Designing a minibinder against streptococcal MreC

The chemical problem at this site on MreC, a bacterial rod shape-determining protein, was one of mixed character. Exposed strand edges offered backbone hydrogen bonds, while the side chains beside them ranged from oily to charged. The designs were judged on predicted interfaces, so every structure and outcome here was computed, and none was measured.

Target sequence: MSSGSNQALRENMLVTSGGFLVGRVSGVTRSSSHVDLLTCGKLFNLPIKVVDKKRSIYGNLKNFNTDSQLMIASEFNSSDPIEIGTKVYTSGLDGESVSGIVVGKVVTIKESPDKLKREIGIQLFADFSTIDYVDVLGEK

Starting binder: QEIYRFRFNFLFRLMLKKLKKLKKKKKKKKKKAKVIATQKINDDDDDDKQYMATLYDDGSLTIEKIDDDQ

Structure prediction before any mutation:
């Protein structure tokens, strides 16, 4: 009962392992799909949300910084406070990627004095050294 | 929601683990990403359809449907 499993994957489907985001389908041909893992250093531009008990603050994943070993996110649409330790999820605001996939937690925050430029560093929850399987997820 | 699940064999998992090590030693330009592992693989829910998973040293992978009619 998996009639759709023989189809090529679609661009912007998310890739998870153990329930945590590990990558994204970045390109598709007739019979093949290209997946970028989060740690490859390429620009992702994946919509995310930083979520505490009562609110979500929306922004975009950008790229993995190999020196800090943190996933960098920016382009936040709010100056509401972001606290260290706050969890980060995919938001699905692009209308293509699945919402609510766990990415990691905030461990660094950089702000300009006017608070118009905010950048966070995210410690990824996925353990890239123990990936036994991946799920590729999409919206129907 | 659509879900496809692909399970990796031991060698592919080992090369995924080693990929973390290779990223630490980067600082050299490469013209083309190198293949470091391959595996025939299927969706858990459809054993009749097979794919080739290929892992590259730049942290990307491809999943390609295997056509046996050609």
């Amino acid at each position: 009962m998996s009639s759709g499993s023989n189809q090529a994957l679609r661009e912007n489907m998310l890739v998870t392992s153990g329930g945590f985001l590990v990558g994204r389908v970045s390109g598709v041909t007739r019979s093949s799909s290209h997946v970028d893992l989060l740690t490859c250093g390429k620009l992702f531009n994946l919509p995310i949300k930083v979520v505490d008990k009562k609110r979500s603050i929306y922004g975009n994943l950008k790229n993995f910084n190999t020196d800090s070993q943190l996933m960098i996110a920016s382009e936040f649409n709010s100056s509401d406070p972001i606290e260290i330790g706050t969890k980060v999820y995919t938001s699905g605001l692009d209308g293509e990627s699945v919402s609510g996939i766990v990415v990691g937690k905030v461990v660094t925050i950089k702000e300009s004095p006017d608070k118009l430029k905010r950048e966070i560093g995210i410690q990824l929850f996925a353990d890239f050294s123990t990936i036994d399987y991946v799920d590729v997820l999409g919206e129907k | 929601q659509e879900i496809y699940r692909f399970r990796f064999n031991f060698l592919f998992r080992l090369m995924l683990k080693k990929l973390k090590k290779l990223k630490k030693k980067k600082k050299k330009k490469k013209k083309k990403a190198k293949v470091i592992a391959t595996q025939k693989i299927n969706d858990d829910d459809d054993d009749d359809k097979q794919y080739m998973a290929t892992l590259y040293d730049d942290g990307s992978l491809t999943i390609e449907k295997i056509d046996d009619d050609q």

The binder paired its first strand with the target's Val134 and Val136, paired its fourth strand with the target's Ser33 to Leu37, and laid a helix near the target's Ile131 and Cys40. Below, mutated residues belong to the binder and the partners they touched to the target. Each mutant was made from the current lead and compared with it.

1. Phe8Leu changed a loop residue that rested against Ile131, Asp132, Tyr133 and Val134 and made a backbone hydrogen bond to Asp132. The mutant ranked lower. No reliable binding mode emerged, perhaps because leucine could not cover the patch that the ring had spanned.

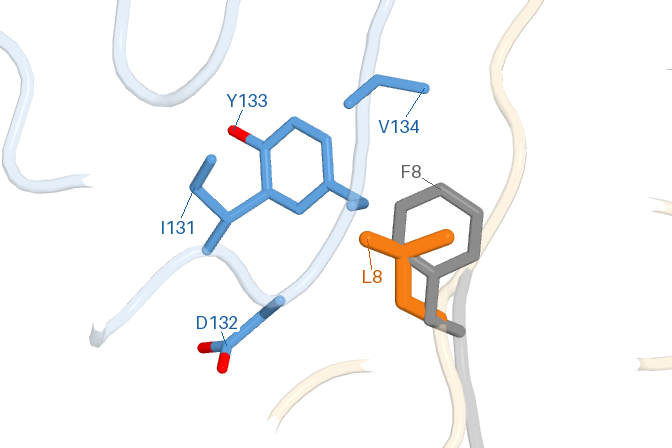
Phe8Leu beside the target's Ile131 to Val134, with the old side chain gray, the new one orange and target residues blue. Dashes in these pictures mark polar contacts in a single prediction; the discussion ignores those that don't recur across predictions.

2. Lys26Ala/Leu61Met combined a helix position lacking any steady partner with a fourth-strand residue that met Val35 through both backbone and side chain. Predicted binding was stronger, and this became the current lead. Ala26 had no steady partner either, Met61 kept the same contacts, and binder Lys23 lost a hydrogen bond to the Cys40 backbone. The contacts did not explain the gain, and neither mutation could be credited alone.

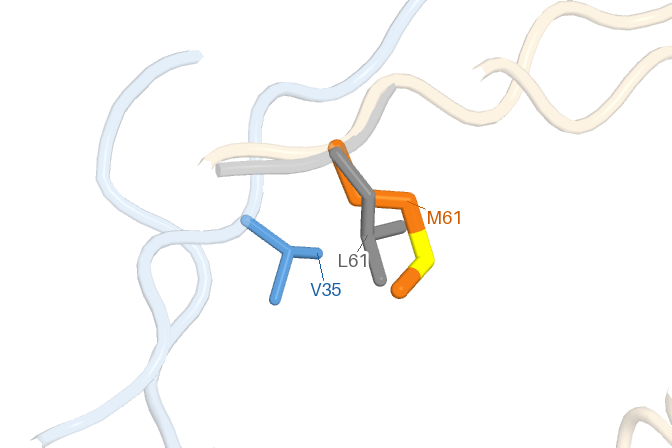
Leu61Met beside the target's Val35.

3. Phe8Leu was tried on the new lead, where the ring still lay across Ile131 to Val134. This mutant ranked far lower. The complex again could not be modelled with confidence, suggesting that the previous changes had not relieved the need for the ring.

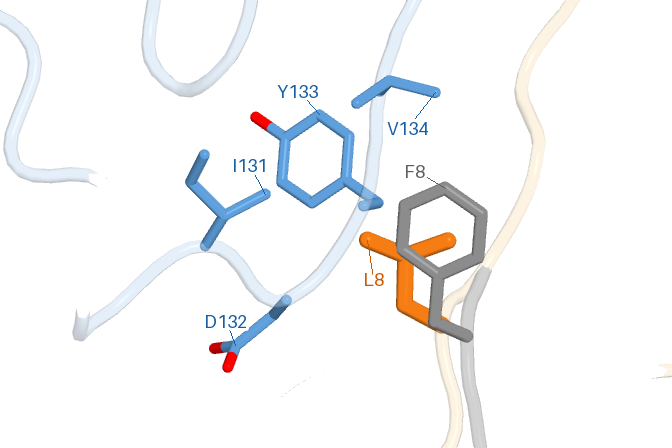
Phe8Leu near the target's Ile131 to Val134.

4. Phe6Val/Tyr51Leu replaced a first-strand ring lying against Val134 and Val136, with backbone pairing to Val134, and a third-strand tyrosine that grazed Ala8. The pair was expected to hurt badly. No dependable placement was found. Lost hydrophobic bulk at position 6 was a plausible cause, though the mutations were not separated.

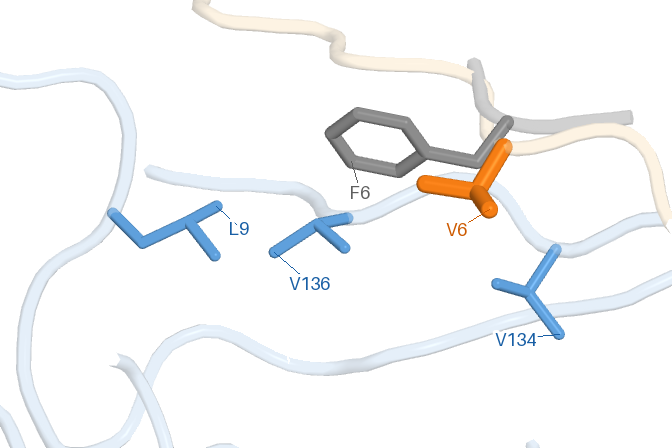
Phe6Val with the target's Leu9, Val134 and Val136.

5. Tyr4Thr/Leu16Ile altered a first-strand residue that touched Leu9 and paired with the Val136 backbone, plus a helix residue resting on Ile131. Predicted binding weakened. Thr4 kept the pairing but lost Leu9, Ile16 only brushed Phe128 and Ile131, and binder Glu2 lost its salt bridge to Arg10. Binder Met61 gained Leu37, but poorer nonpolar contact at either mutated site may have outweighed that.

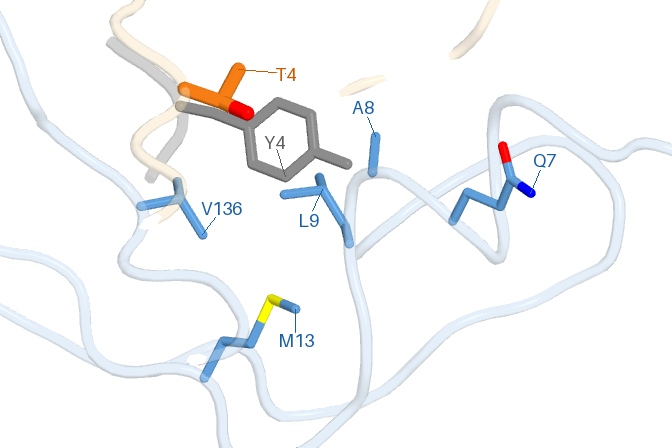
Tyr4Thr with the target's Ala8, Leu9, Met13 and Val136.

6. Lys23Trp replaced a helix lysine that hydrogen-bonded to the Thr39 backbone and leaned on Cys40. It ranked below the current lead. Tryptophan touched Cys40 and Thr66 but lacked the hydrogen bond, and its large, rigid ring may have fitted awkwardly.

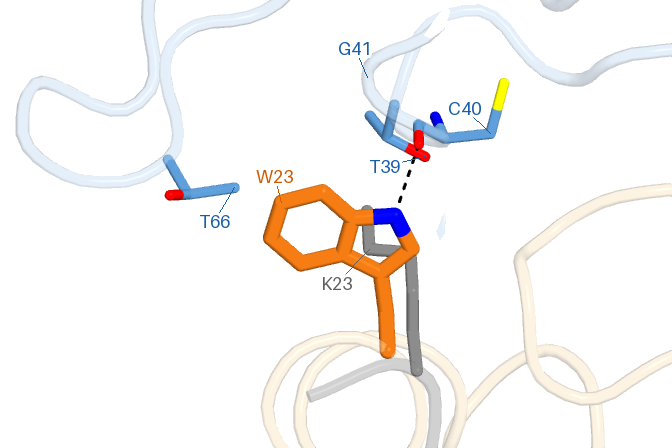
Lys23Trp near the target's Thr39, Cys40 and Thr66.

7. Ile63Asp changed a fourth-strand residue that contacted Leu9 and paired with the Ser33 backbone. Predicted binding was much weaker, and the binder's position became uncertain. A carboxylate beside leucine would probably give up water without compensation, and aspartate also favors strands less than isoleucine does.

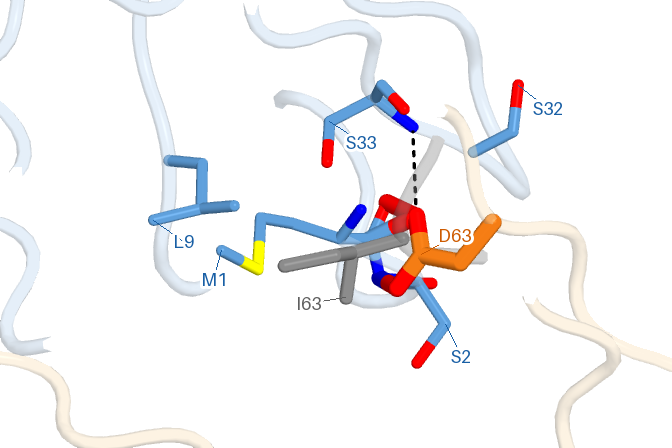
Ile63Asp near the target's Leu9, Ser32 and Ser33.

8. Ser60Thr added a methyl group to a fourth-strand residue that only skimmed Val35 and Asp36. The mutation was expected to help and was carried forward. Thr60 reached Cys40 and Lys42, while binder Glu64 gained contact with Ser31. The extra surface and threonine's preference for strands may both have contributed.

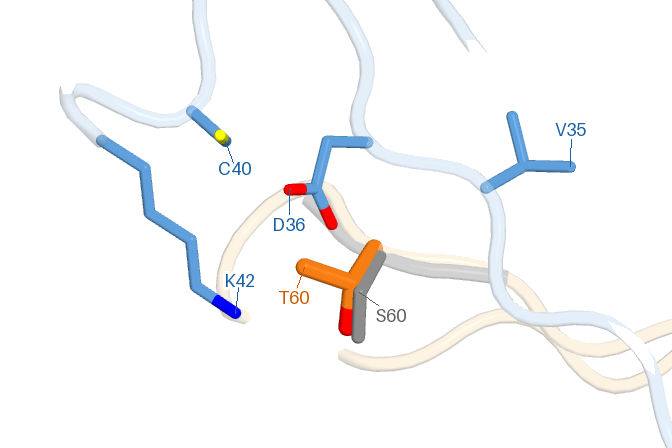
Ser60Thr with the target's Val35, Asp36, Cys40 and Lys42.

9. Gln1Asn/Phe8Leu shortened the first residue, which lightly touched Val98 and Leu137 to Glu139, and removed the ring covering Ile131 to Val134. The ranking fell sharply. Asn1 remained peripheral, while Leu8 kept Asp132 and Tyr133 but lost Ile131 and Val134. Since Phe8Leu had already ranked lower alone, it was the likelier cause.

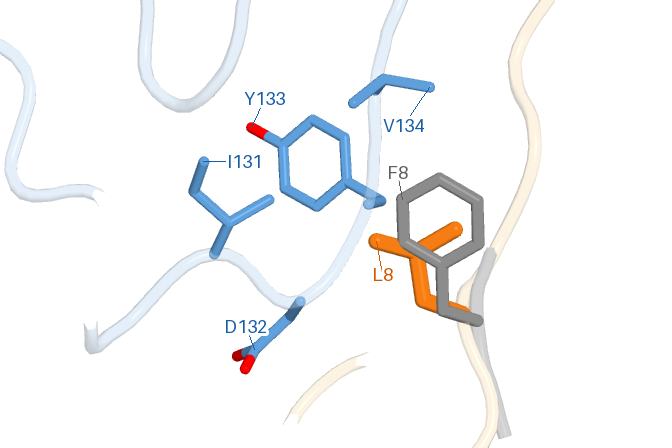
Phe8Leu against the target's Ile131 to Val134.

10. Lys23Phe put a ring in place of the lysine bridging the Thr39 backbone and Cys40. Predicted binding was weaker. Phe23 touched Thr39 but lost the hydrogen bond and Cys40. As with tryptophan, an aromatic shape seemed ill suited here.

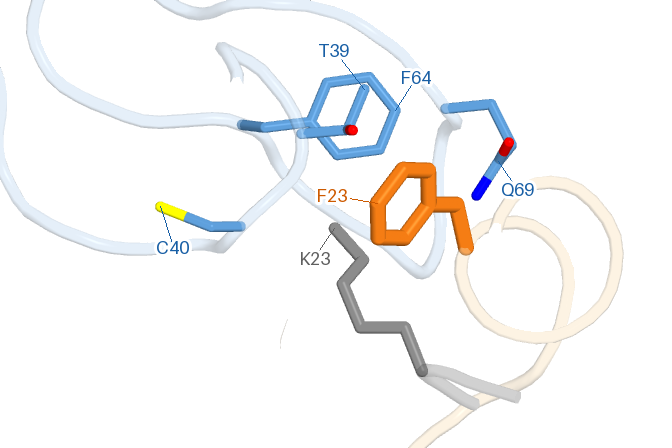
Lys23Phe near the target's Thr39, Cys40, Phe64 and Gln69, with the old binder laid onto the new pose.

11. Phe6His/Leu16Ile changed the ring on Val134 and Val136 together with the leucine on Ile131. This combination ranked far lower and gave no trustworthy arrangement. Polar histidine may have matched the valines poorly, although Ile16 could have shared the blame.

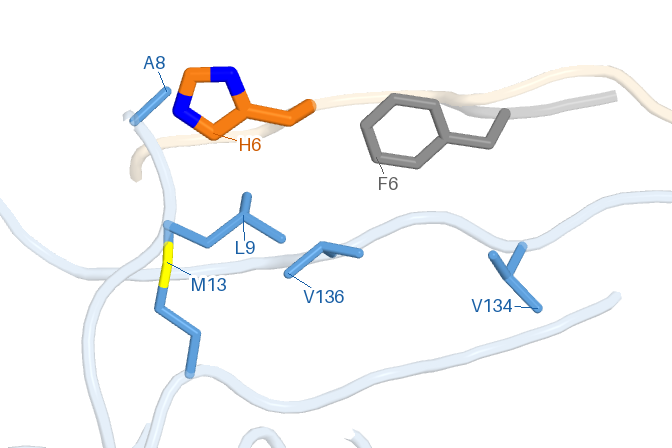
Phe6His near the target's Leu9, Val134 and Val136, with the mutant laid onto the earlier design's pose.

12. Tyr4Phe removed the hydroxyl from a residue that hydrogen-bonded to the Ala8 backbone, touched Ala8 and Leu9, and paired with Val136. The ranking was essentially unchanged, so tyrosine stayed. Phe4 lost Ala8 but kept Leu9 and the pairing, implying that the hydroxyl added little.

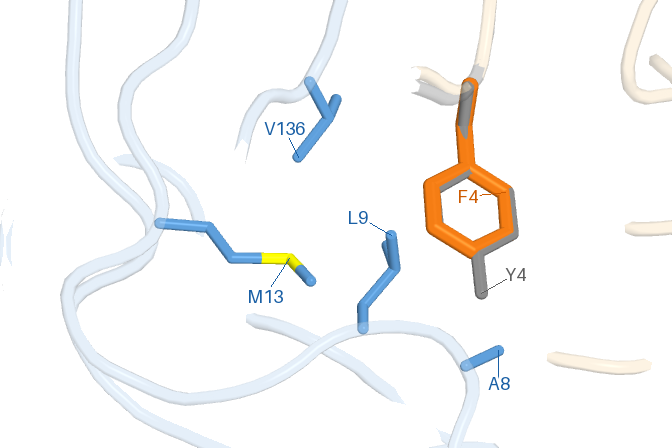
Tyr4Phe with the target's Ala8, Leu9, Met13 and Val136.

13. Lys23Ile placed a branched aliphatic group where lysine had met the Thr39 backbone and Cys40. It ranked higher and became the current lead. Ile23 rested on Thr39 without the hydrogen bond, and binder Ile63 lost contact with Leu9. Phenylalanine had also reached Thr39, so that contact did not explain the gain; a compact nonpolar shape may simply have fitted better than either ring.

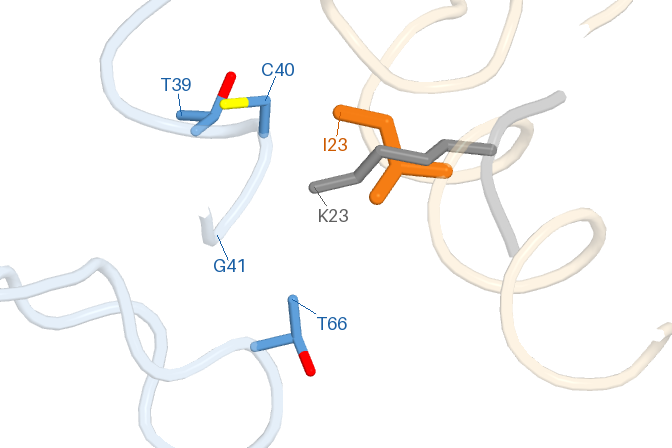
Lys23Ile near the target's Thr39, Cys40 and Thr66.

14. Phe8Leu was made in this lead too, where the ring still spanned Ile131 to Val134. It was expected to hurt. Leu8 retained only Asp132, including the backbone bond, which suggested that strand pairing could not substitute for the ring's broad coverage.

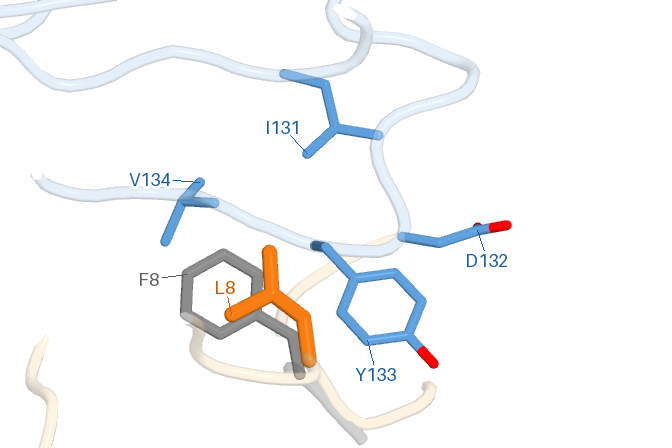
Phe8Leu alongside the target's Ile131 to Val134.

15. Leu16Phe enlarged the helix residue lying on Ile131. Predicted binding stayed about level, and leucine was kept. Phe16 held Ile131 and added Leu37, while binder Lys17 lost Ser129. There appeared to be room for a ring but no net reward.

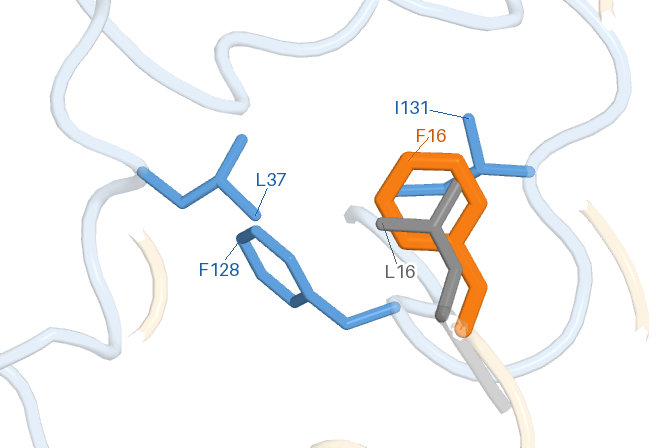
Leu16Phe with the target's Leu37, Phe128 and Ile131.

16. Ile3Val trimmed a first-strand residue touching Asp135 and Leu137. The mutant ranked about the same and was not adopted. Valine kept both partners, so the extra carbon seemed dispensable, although binder Ile23 lost contact with Thr39.

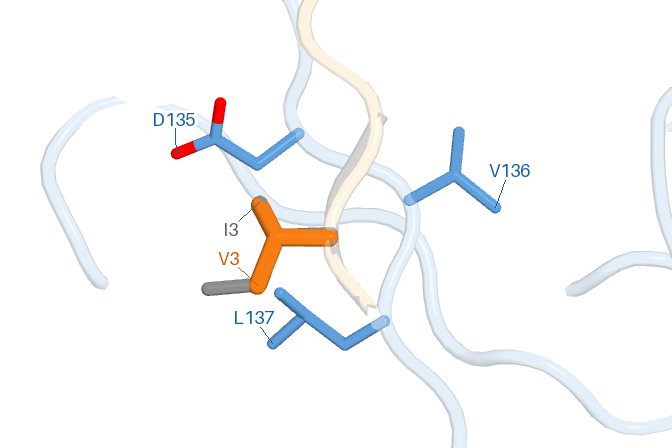
Ile3Val with the target's Asp135, Val136 and Leu137.

17. Lys20Leu replaced a helix lysine hydrogen-bonded to the target's Gln69. It was expected neither to help nor to hurt, and lysine remained. Leu20 touched Thr39 instead, apparently trading a polar contact for a nonpolar one of similar worth.

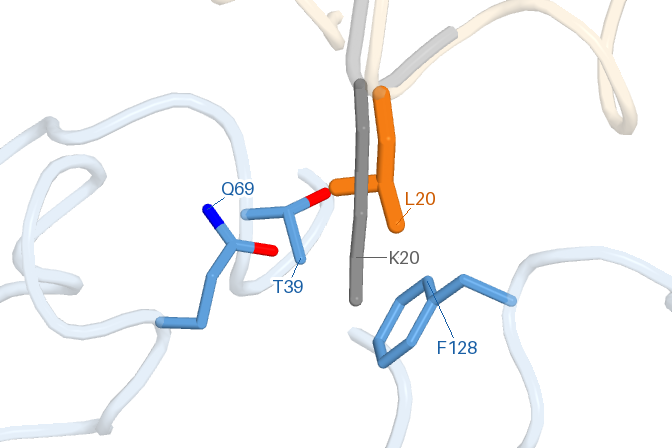
Lys20Leu near the target's Thr39, Gln69 and Phe128.

18. Asp69Leu changed a loop residue in the binder's tail that had no lasting partner. The ranking hardly moved, and the current lead stood. Leucine found no steady partner either, as would fit a position outside the interface.

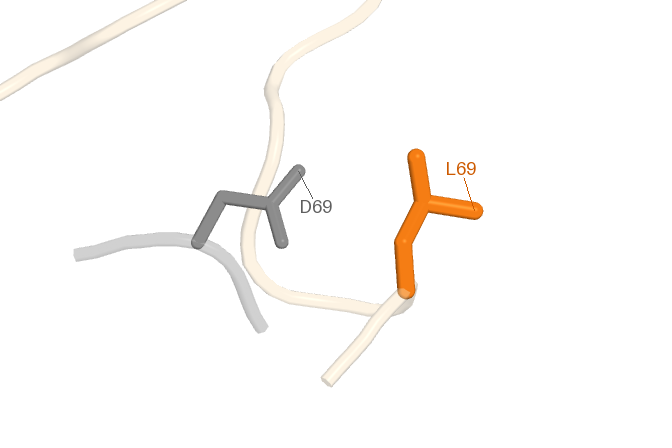
Asp69Leu, with the old binder laid onto the new pose and no target residue close enough to draw.

The best design was mutant 13, carrying Lys23Ile/Lys26Ala/Ser60Thr/Leu61Met. It ranked far above the start, with a confidently predicted interface.

Final binder: QEIYRFRFNFLFRLMLKKLKKLIKKAKKKKKKAKVIATQKINDDDDDDKQYMATLYDDGTMTIEKIDDDQ

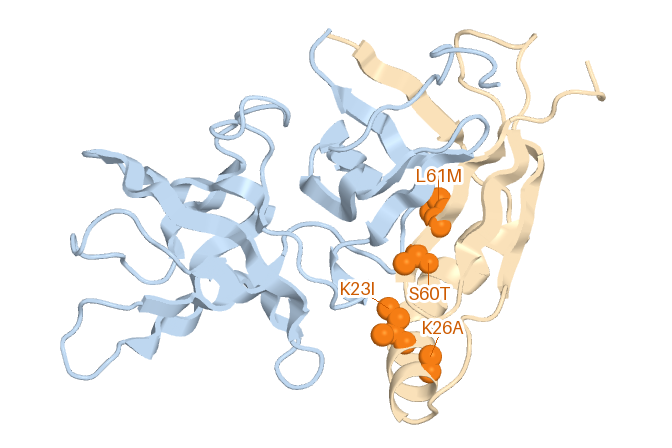
The final complex, with the target pale blue, the binder pale orange and side chains that differ from the start as orange spheres.

For this target, the predictions favored a binder paired with both strand edges and supported by well-fitted nonpolar side chains. The clearest preference was for binder Phe8 across the target's Ile131 to Val134, where leucine repeatedly fell short. Binder Phe6 on the target's valines and an aromatic residue at position 4 beside the target's Leu9 also looked worth keeping, though the unfavorable changes there came only in double mutants. Salt bridges from binder Glu2, Arg5 and Arg13 to the target's Arg10, Asp135 and Asp132 were present in the final model but were never tested directly.

On the binder's fourth strand, the predictions favored isoleucine over aspartate at 63 and threonine over serine at 60, although Thr60's new contacts did not persist in the final model. Met61 was supported only together with Ala26. On the helix, position 23 preferred isoleucine, while 16 accepted leucine or phenylalanine and 20 accepted lysine or leucine. The changes to avoid were shrinking the binder's rings at 4, 6 and 8, introducing aspartate at 63 or possibly histidine at 6, and placing a bulky aromatic at 23.